Reshaping a nanobody against a DUF493 protein

The target was a DUF493 domain-containing protein from Spirochaetaceae.

Target sequence: MKQELQFPLIYDLRVIYGGVATEGISKITRLLKDLSIECCNEVIKPGGKPNLSRLAFSITLISKEQMDSLYSNLNSVPGIKWAT

Starting nanobody, numbered sequentially along the chain: QVQLVESGGGLVQAGGSLRLSCAASRSDYRMYYVGWYRQAPGKQRELVADIKVERILNYADSVKGRFTIARDNAKNTAYLQMNSLKPEDTAVYYCNAIVENGDLLELWGQGTQVTVSS

Predicted complex (target, then binder):
């Protein structure tokens, strides 16, 4: 039995970006804005490299449809190596 | 030093199946991105399948419906199940992964030969 997510929820979006961290932040925050997803914080996490950045975004998701749309669009963003 | 260890390649007749495995050589590394690539003689390396966004699996058009990528986090291992193999699937298959133990690393396996005979 799968546990259902309850919306709205505060979600910790984690991204590994194959490039400079500021470029990754710009791309992801633009996507979040285009999808009307509220983002209250973005962080460059330690353990990355100049060509492989660890990013985290505190976002508010209001529905499963919005979450699915986010993941589908993330999958198409150039430079993203991993998102969860 | 951590490496990717590939296995499961070999010779198979057309219509057959193989399952490739890719595991990090150290259990203290977490595997994030995983992709399988292949390179046939005289061709460029091409993406076959990957997992880069949670629960979204990506496939090259030429393998859709025949190949399945999967990951077993308990075993820190990724798999490529290849069914209904065709001679044009003949290539060296490479595992590519991003792994982490404090720091991020991008790794490539040494490659495993898959040969599909008529």
């Amino acid at each position: 039995m799968k546990q259902e997510l309850q919306f709205p929820l505060i979600y910790d979006l984690r991204v590994i970006y194959g490039g400079v961290a500021t470029e990754g932040i710009s791309k992801i925050t633009r996507l979040l804005k285009d999808l009307s997803i509220e983002c209250c914080n973005e962080v460059i996490k330690p353990g990355g490299k100049p060509n492989l950045s660890r990013l985290a975004f505190s976002i508010t998701l209001i529905s499963k449809e919005q979450m699915d749309s986010l993941y589908s669009n993330l999958n198409s963003v150039p430079g993203i190596k991993w998102a969860t | 030093q951590v490496q990717l260890v590939e296995s499961g390649g070999g010779l198979v007749q057309a219509g057959g199946s193989l399952r490739l495995s890719c595991a990090a050589s150290r259990s203290d590394y977490r595997m994030y991105y995983v992709g399988w690539y292949r390179q046939a003689p005289g061709k460029q390396r091409e993406l076959v399948a990957d997992i880069k966004v949670e629960r979204i699996l990506n496939y090259a058009d030429s393998v859709k419906g025949r190949f399945t990528i999967a990951r077993d986090n308990a075993k820190n291992t990724a798999y490529l199940q290849m069914n209904s193999l065709k001679p044009e699937d003949t290539a060296v298959y490479y595992c590519n992964a991003i792994v982490e133990n404090g720091d991020l690393l991008e790794l490539w396996g040494q490659g495993t030969q898959v040969t599909v005979s008529s």

All structures and binding outcomes here are predictions, with no experimental measurements behind them.

Round 1 tried Ile56Pro/Ile98Pro/Gly102Ala/Leu104Asn in the nanobody and scored far below the starting design, which remained the current lead. Ile56 in CDR2 had rested against the target's helical Tyr71 and Asn75, while Ile98 and Leu104 in CDR3 had covered target Ile16 and Leu52. The variant could not be placed reliably. Proline restricts the backbone and asparagine is a poor partner for a hydrophobic patch, so several of these substitutions could have contributed.

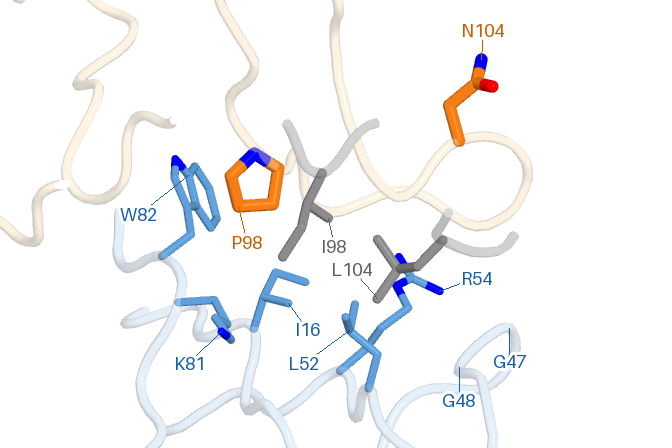
Ile98Pro and Leu104Asn near target Ile16, Leu52 and Arg54, with old side chains in gray, new ones in orange and target residues in blue. Only one of the repeated predictions is pictured each time, with dashes for its possible hydrogen bonds; the text goes by what most predictions agree on, which may be fewer bonds.

Round 2 made the single substitution Val53Gly, and predicted affinity rose. This CDR2 valine had leaned on target Tyr71, Leu74 and Asn75, whereas glycine only grazed Trp82 and Ala83. Its neighbors rearranged: binder Lys52 left target Asn75 for Lys81, binder Arg55 reached target Met67, and binder Glu54 gave up its backbone hydrogen bond with target Ala83. Glycine's small size and flexibility may have let the loop settle more comfortably. This design became the current lead.

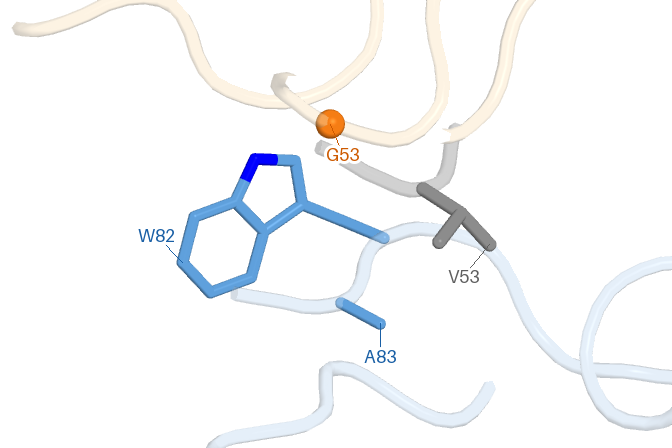
Val53Gly beside target Trp82 and Ala83, with the old binder laid onto the new pose.

In round 3, Gly53Leu sent computed binding sharply down. Leucine made contact with target Tyr71, Asn75 and Ala83, and binder Lys52 recovered its hydrogen bond to the backbone of target Asn75, although binder Arg55 lost target Met67. Both valine and leucine thus touched the helix yet scored below glycine, suggesting that bulk here cost the loop more than the packing repaid.

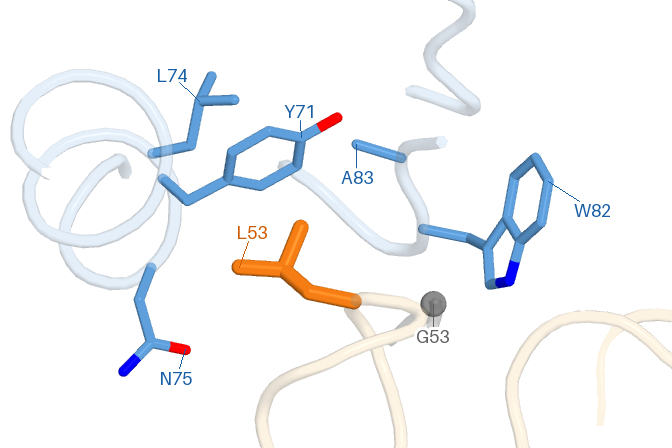
Gly53Leu with target Tyr71, Leu74, Asn75 and Ala83.

Lys52Arg/Glu54Gln/Asn58Ile/Leu104Glu, in round 4, was strongly disfavored by the calculation, and no dependable complex emerged. In the current lead, Lys52 paired its backbone with target Ala83, Asn58 hydrogen bonded to target Asn75, and Leu104 lay against target Ile16, Leu52 and Arg54. An isoleucine side chain cannot make the asparagine's bond, and glutamate at 104 would bring charge onto a largely oily surface. Either was a plausible cause, but neither was tested alone.

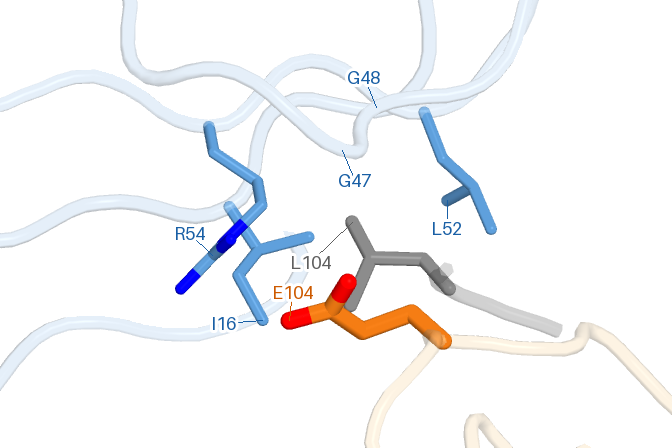
Leu104Glu with target Ile16, Gly47, Leu52 and Arg54.

Round 5 introduced only Asp103Asn, which was predicted to bind far worse. The aspartate had merely brushed target Gly47, yet the variant had no convincing position on the target. The contacts did not explain this. Since the two side chains are nearly the same shape, the lost negative charge may have mattered, perhaps to the conformation of CDR3.

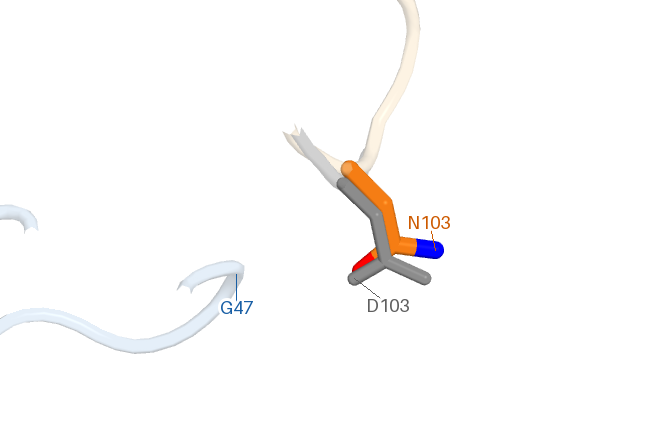
Asp103Asn next to target Gly47.

With Tyr32Trp/Arg55Val/Gly102Ile/Leu105Val in round 6, predicted affinity fell steeply. Tyr32 in CDR1 had sat against target Ile16 and Trp82, and Arg55 against target Met67 and Tyr71, while binder Gly102 and Leu105 made only glancing contact. The new arrangement was too uncertain to interpret. A larger ring at 32 or a branched residue replacing the loop glycine might have crowded the site.

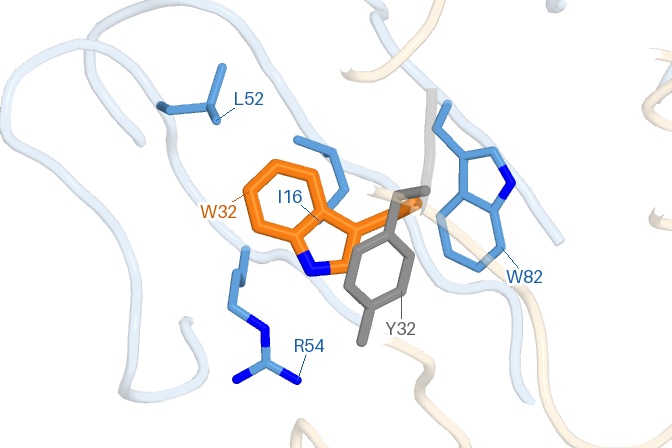
Tyr32Trp among target Ile16, Leu52, Arg54 and Trp82.

Round 7 tested Asp103Gln, and it scored far below the current lead. Glutamine skimmed target Gly47 and Lys49, a small local difference, but over in CDR2, Arg55 lost target Met67 and Ile56 lost target Tyr71. Neutral amides of both lengths had now fared badly at 103, strengthening the inference that the aspartate's charge was useful even without a direct salt bridge to the target.

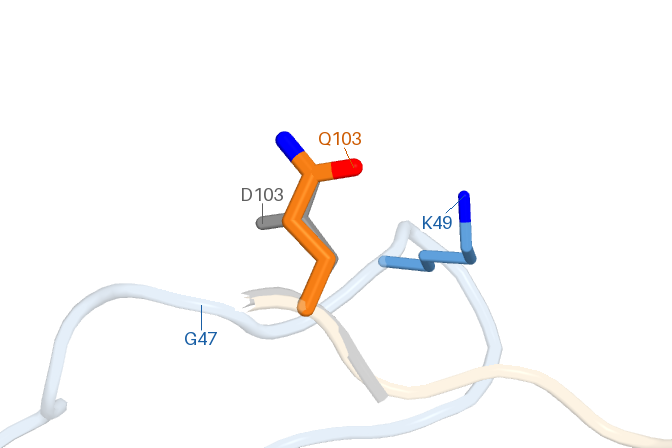
Asp103Gln beside target Gly47 and Lys49.

Round 8 paired Tyr32Arg/Glu100Asp, and computed binding dropped a long way. Tyr32 had covered target Ile16 and Trp82, and Glu100 had formed a salt bridge with target Arg54. No trustworthy pose showed what replaced those contacts. Chemically, the pair exchanged an aromatic ring for a flexible, positive side chain and shortened the acid's reach, and their separate effects could not be told apart.

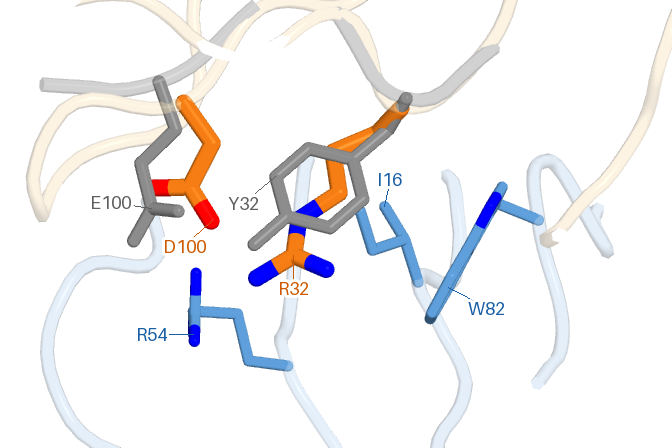
Tyr32Arg/Glu100Asp laid onto the earlier design's pose, with target Ile16, Arg54 and Trp82.

In round 9, Tyr32Arg/Ile98Val was also predicted to bind much worse, again without a reliable placement. Ile98 had been in contact with target Leu52 and Lys81, and valine is one carbon smaller. Trimming it while removing the ring at 32 might have loosened the fit in this particular combination, though no new contacts were available to check that.

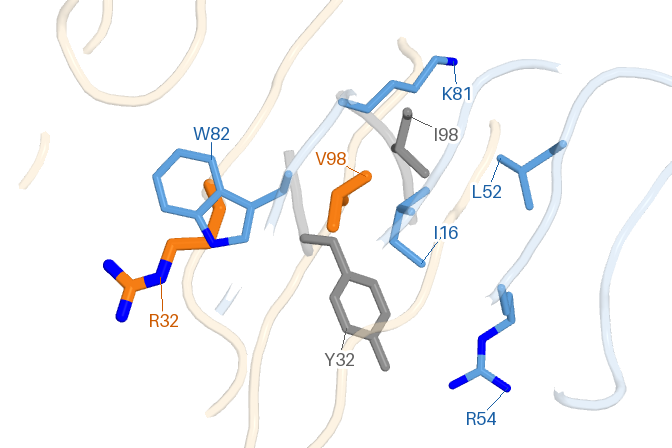
Tyr32Arg/Ile98Val with target Ile16, Leu52, Lys81 and Trp82.

Round 10 brought Tyr32His/Gly53Ser/Glu54Leu/Leu104Phe, which the calculation heavily disfavored. Histidine kept the contacts with target Ile16 and Trp82, and serine added a hydrogen bond to the backbone of target Ala83. Phenylalanine still covered the leucine's patch, but the backbone at 104 lost its hydrogen bonds to target Gly47 and Lys49, and binder Lys52 slipped off target Lys81. Those losses may have outweighed the gain.

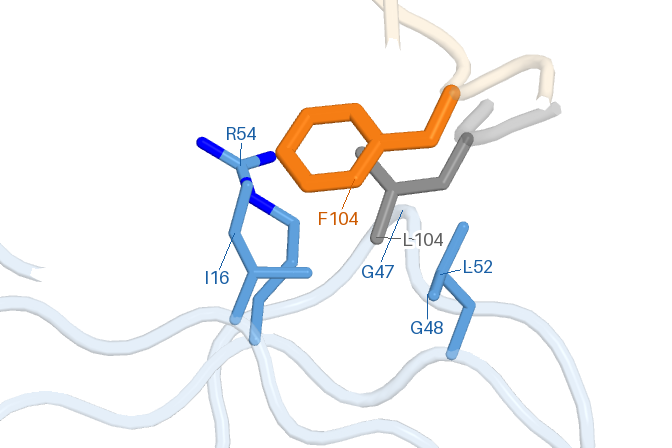
Leu104Phe with target Ile16, Gly47, Leu52 and Arg54.

Round 11 combined Tyr32Arg/Leu57Ile/Ile98Val/Glu100Asp and scored above the current lead. Arg32 lay along target Ile16 and Trp82, despite approaching the like charge of target Arg54. Val98 touched target Ile16 and Leu52 in place of Leu52 and Lys81. Asp100 preserved the salt bridge to target Arg54, which gained a hydrogen bond with the backbone of binder Gly102. Binder Arg55 lost target Met67, and position 57 had no lasting target contact before or after.

Three of these substitutions had done very poorly as pairs in rounds 8 and 9, so their effect appeared to depend on context. They may have needed one another, or Ile57 may have helped indirectly. All four were carried forward in the new current lead.

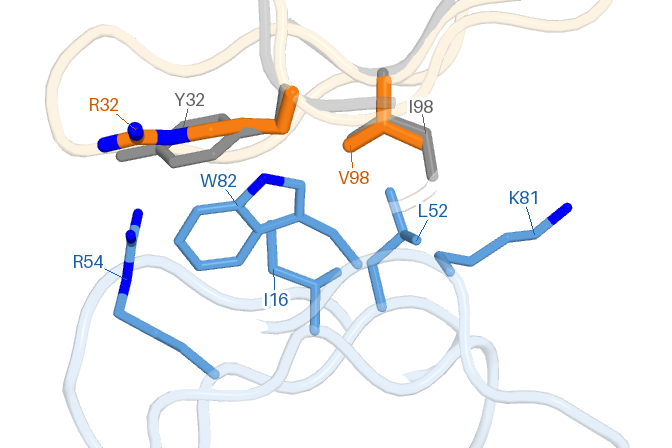
Tyr32Arg and Ile98Val among target Ile16, Leu52, Arg54, Lys81 and Trp82.

Ile56Val/Asn58Ser followed in round 12, and predicted affinity fell. Valine still reached target Asn75 but no longer Tyr71, and serine lost the hydrogen bond that Asn58 had made to target Asn75. Each substitution kept the general chemistry while shortening the side chain, suggesting that CDR2 needed enough reach to engage the helix.

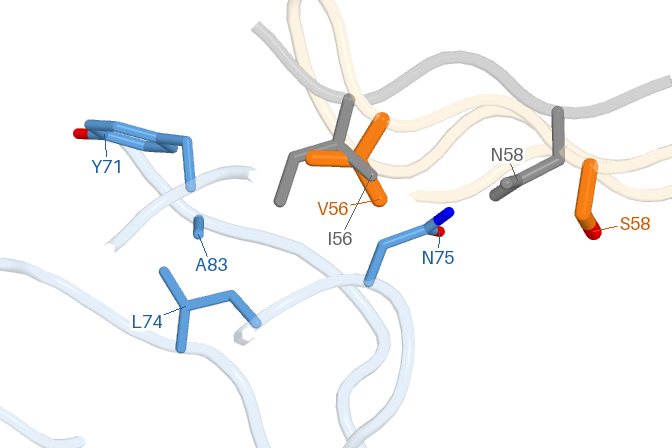
Ile56Val/Asn58Ser with target Tyr71, Leu74, Asn75 and Ala83.

Round 13 tried Arg55Ser/Leu104Met, and computed binding went far down. Serine retained only a trace of the arginine's contact with target Tyr71. Methionine covered the leucine's partners, added target Ser53 and kept the backbone bond to target Gly47, but the bond to target Lys49 disappeared and binder Val98 lost target Ile16. The longer side chain may have disturbed the CDR3 fit, although the change at 55 could also have contributed.

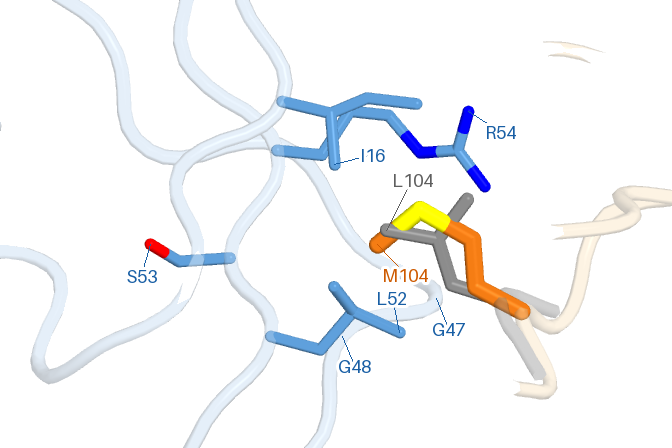
Leu104Met with target Ile16, Gly47, Leu52, Ser53 and Arg54.

In round 14, Asp103Arg/Leu104Phe scored far below the current lead. Arginine, like the aspartate, hardly met target Gly47 and Arg54, but it reversed the charge near a basic part of the target. Phenylalanine added contact with target Gly48 while again forfeiting the backbone bonds to target Gly47 and Lys49, and binder Val98 came away from target Ile16. Both charge and bulk were plausible culprits.

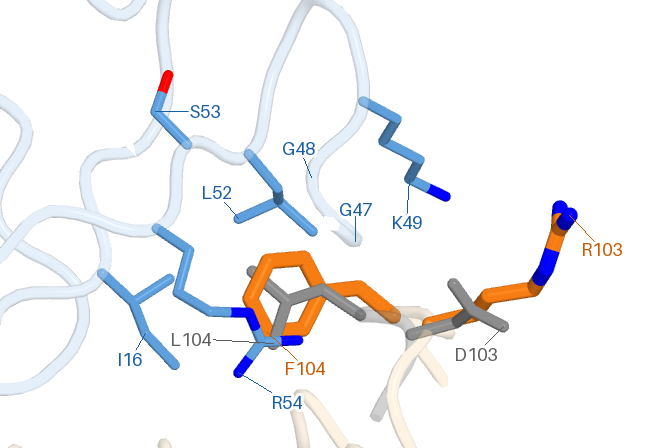
Asp103Arg/Leu104Phe near target Ile16, Gly47, Gly48, Lys49 and Arg54.

Tyr33Glu/Val98Leu, in round 15, was predicted to bind much worse. Glutamate stayed against target Lys81 but formed no salt bridge with it, and leucine kept the valine's partners, target Ile16 and Leu52. Elsewhere, binder Arg55 regained target Met67, while Leu104 lost its backbone bond with target Gly47. Leucine's different shape may have nudged CDR3, or glutamate may have been a poor replacement for the tyrosine's flat surface.

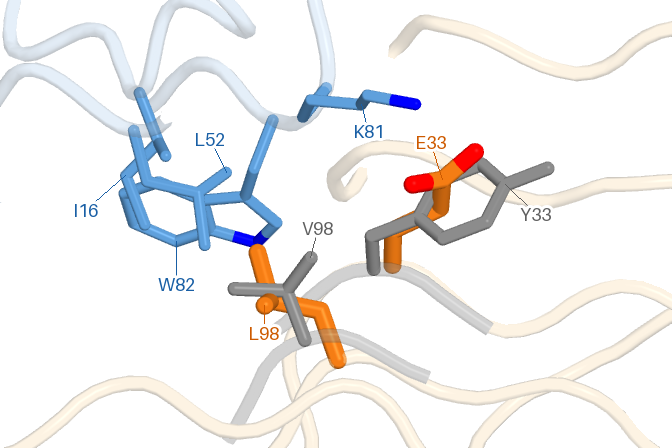
Tyr33Glu/Val98Leu with target Ile16, Leu52, Lys81 and Trp82.

Round 16 tested Arg55Thr/Ile56Met, which the calculation favored. Threonine only grazed target Tyr71, but methionine kept the isoleucine's contacts with target Tyr71 and Asn75 and extended to Leu74 and Ala83. Target Asn75 also gained hydrogen bonds from binder Lys52 and the backbone of binder Ile57. A flexible, unbranched side chain at 56 probably suited the space between helix and strand, though neither substitution was tried alone. Both entered the current lead.

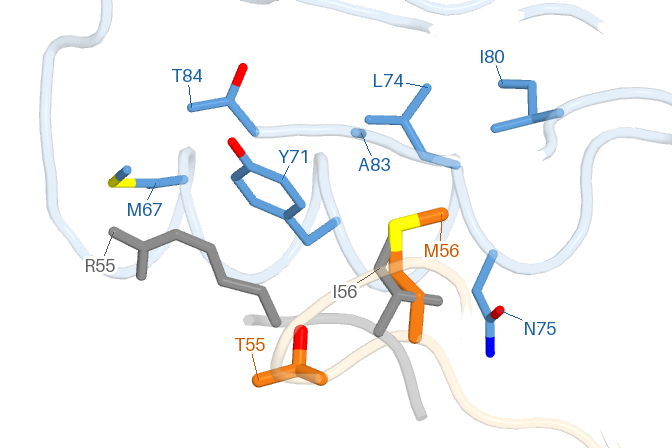
Arg55Thr/Ile56Met with target Tyr71, Leu74, Asn75 and Ala83.

With Tyr33Phe/Met56Arg in round 17, predicted affinity fell sharply. Phenylalanine remained against target Lys81. Arginine hydrogen bonded to the backbone of target Ala83 but lost target Leu74. Meanwhile, binder Lys52 lost its bonds to target Asn75 and Ala83, and binder Ile57 its bond to Asn75. The charged group seemed to disrupt the CDR2 network, although a role for the missing tyrosine hydroxyl could not be excluded.

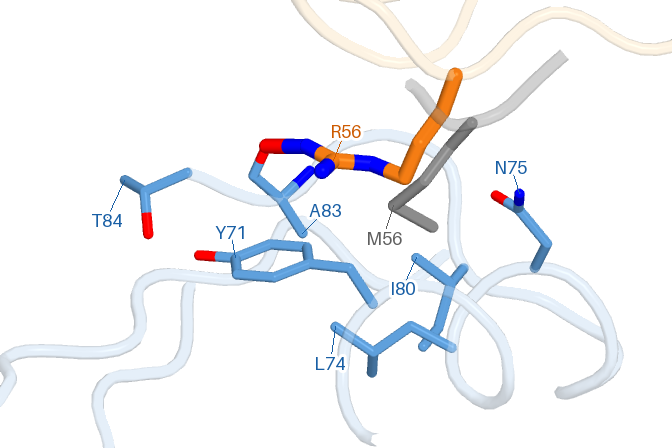
Met56Arg among target Tyr71, Leu74, Asn75 and Ala83.

The best design overall came from round 16. It carried Tyr32Arg/Val53Gly/Arg55Thr/Ile56Met/Leu57Ile/Ile98Val/Glu100Asp, had a confidently modelled interface, and was predicted to bind far better than the starting nanobody.

Final sequence: QVQLVESGGGLVQAGGSLRLSCAASRSDYRMRYVGWYRQAPGKQRELVADIKGETMINYADSVKGRFTIARDNAKNTAYLQMNSLKPEDTAVYYCNAVVDNGDLLELWGQGTQVTVSS

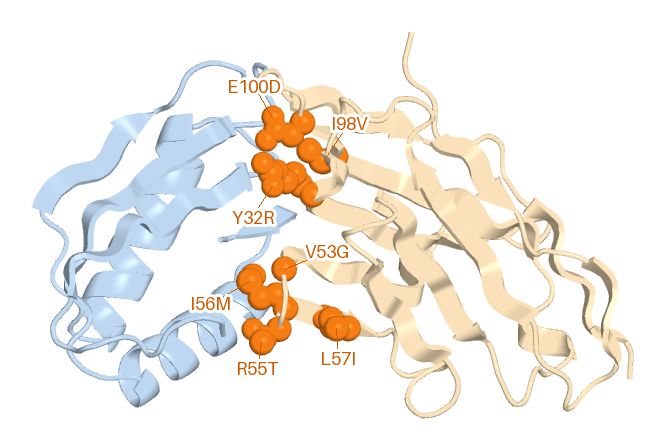
The whole final complex, with the target in pale blue, the binder in pale orange and side chains that differ from the start as orange spheres.

On the target's helical side, the predictions favored glycine at binder position 53 and a long, uncharged side chain at 56, where methionine, introduced with Thr55, spanned target Tyr71, Leu74, Asn75 and Ala83. Around it, binder Lys52, Asn58 and the Ile57 backbone supplied hydrogen bonds to target Asn75, with Lys52 also tying into the backbone of target Ile80 and Ala83.

Across the target's strands and neighboring loop, they favored binder Leu104, which covered target Ile16 and Leu52 while its backbone bonded to Gly47 and Lys49. The best design also offered an acid at 100 for target Arg54, tyrosine at 33 for target Lys81, a compact hydrophobic residue at 98, and a side chain at 32 able to lie across target Ile16 and Trp82. Arginine served there only in the full round 11 combination.

The predictions argued against bulk at binder position 53 and against removing the charge of Asp103. Less directly, since the evidence came from combined substitutions, they discouraged replacing Leu104 or Gly102, shortening 56 and 58, placing arginine at 56, and putting prolines in the contact loops. Added packing was generally a poor trade when the backbone hydrogen bonds at 104 were lost with it.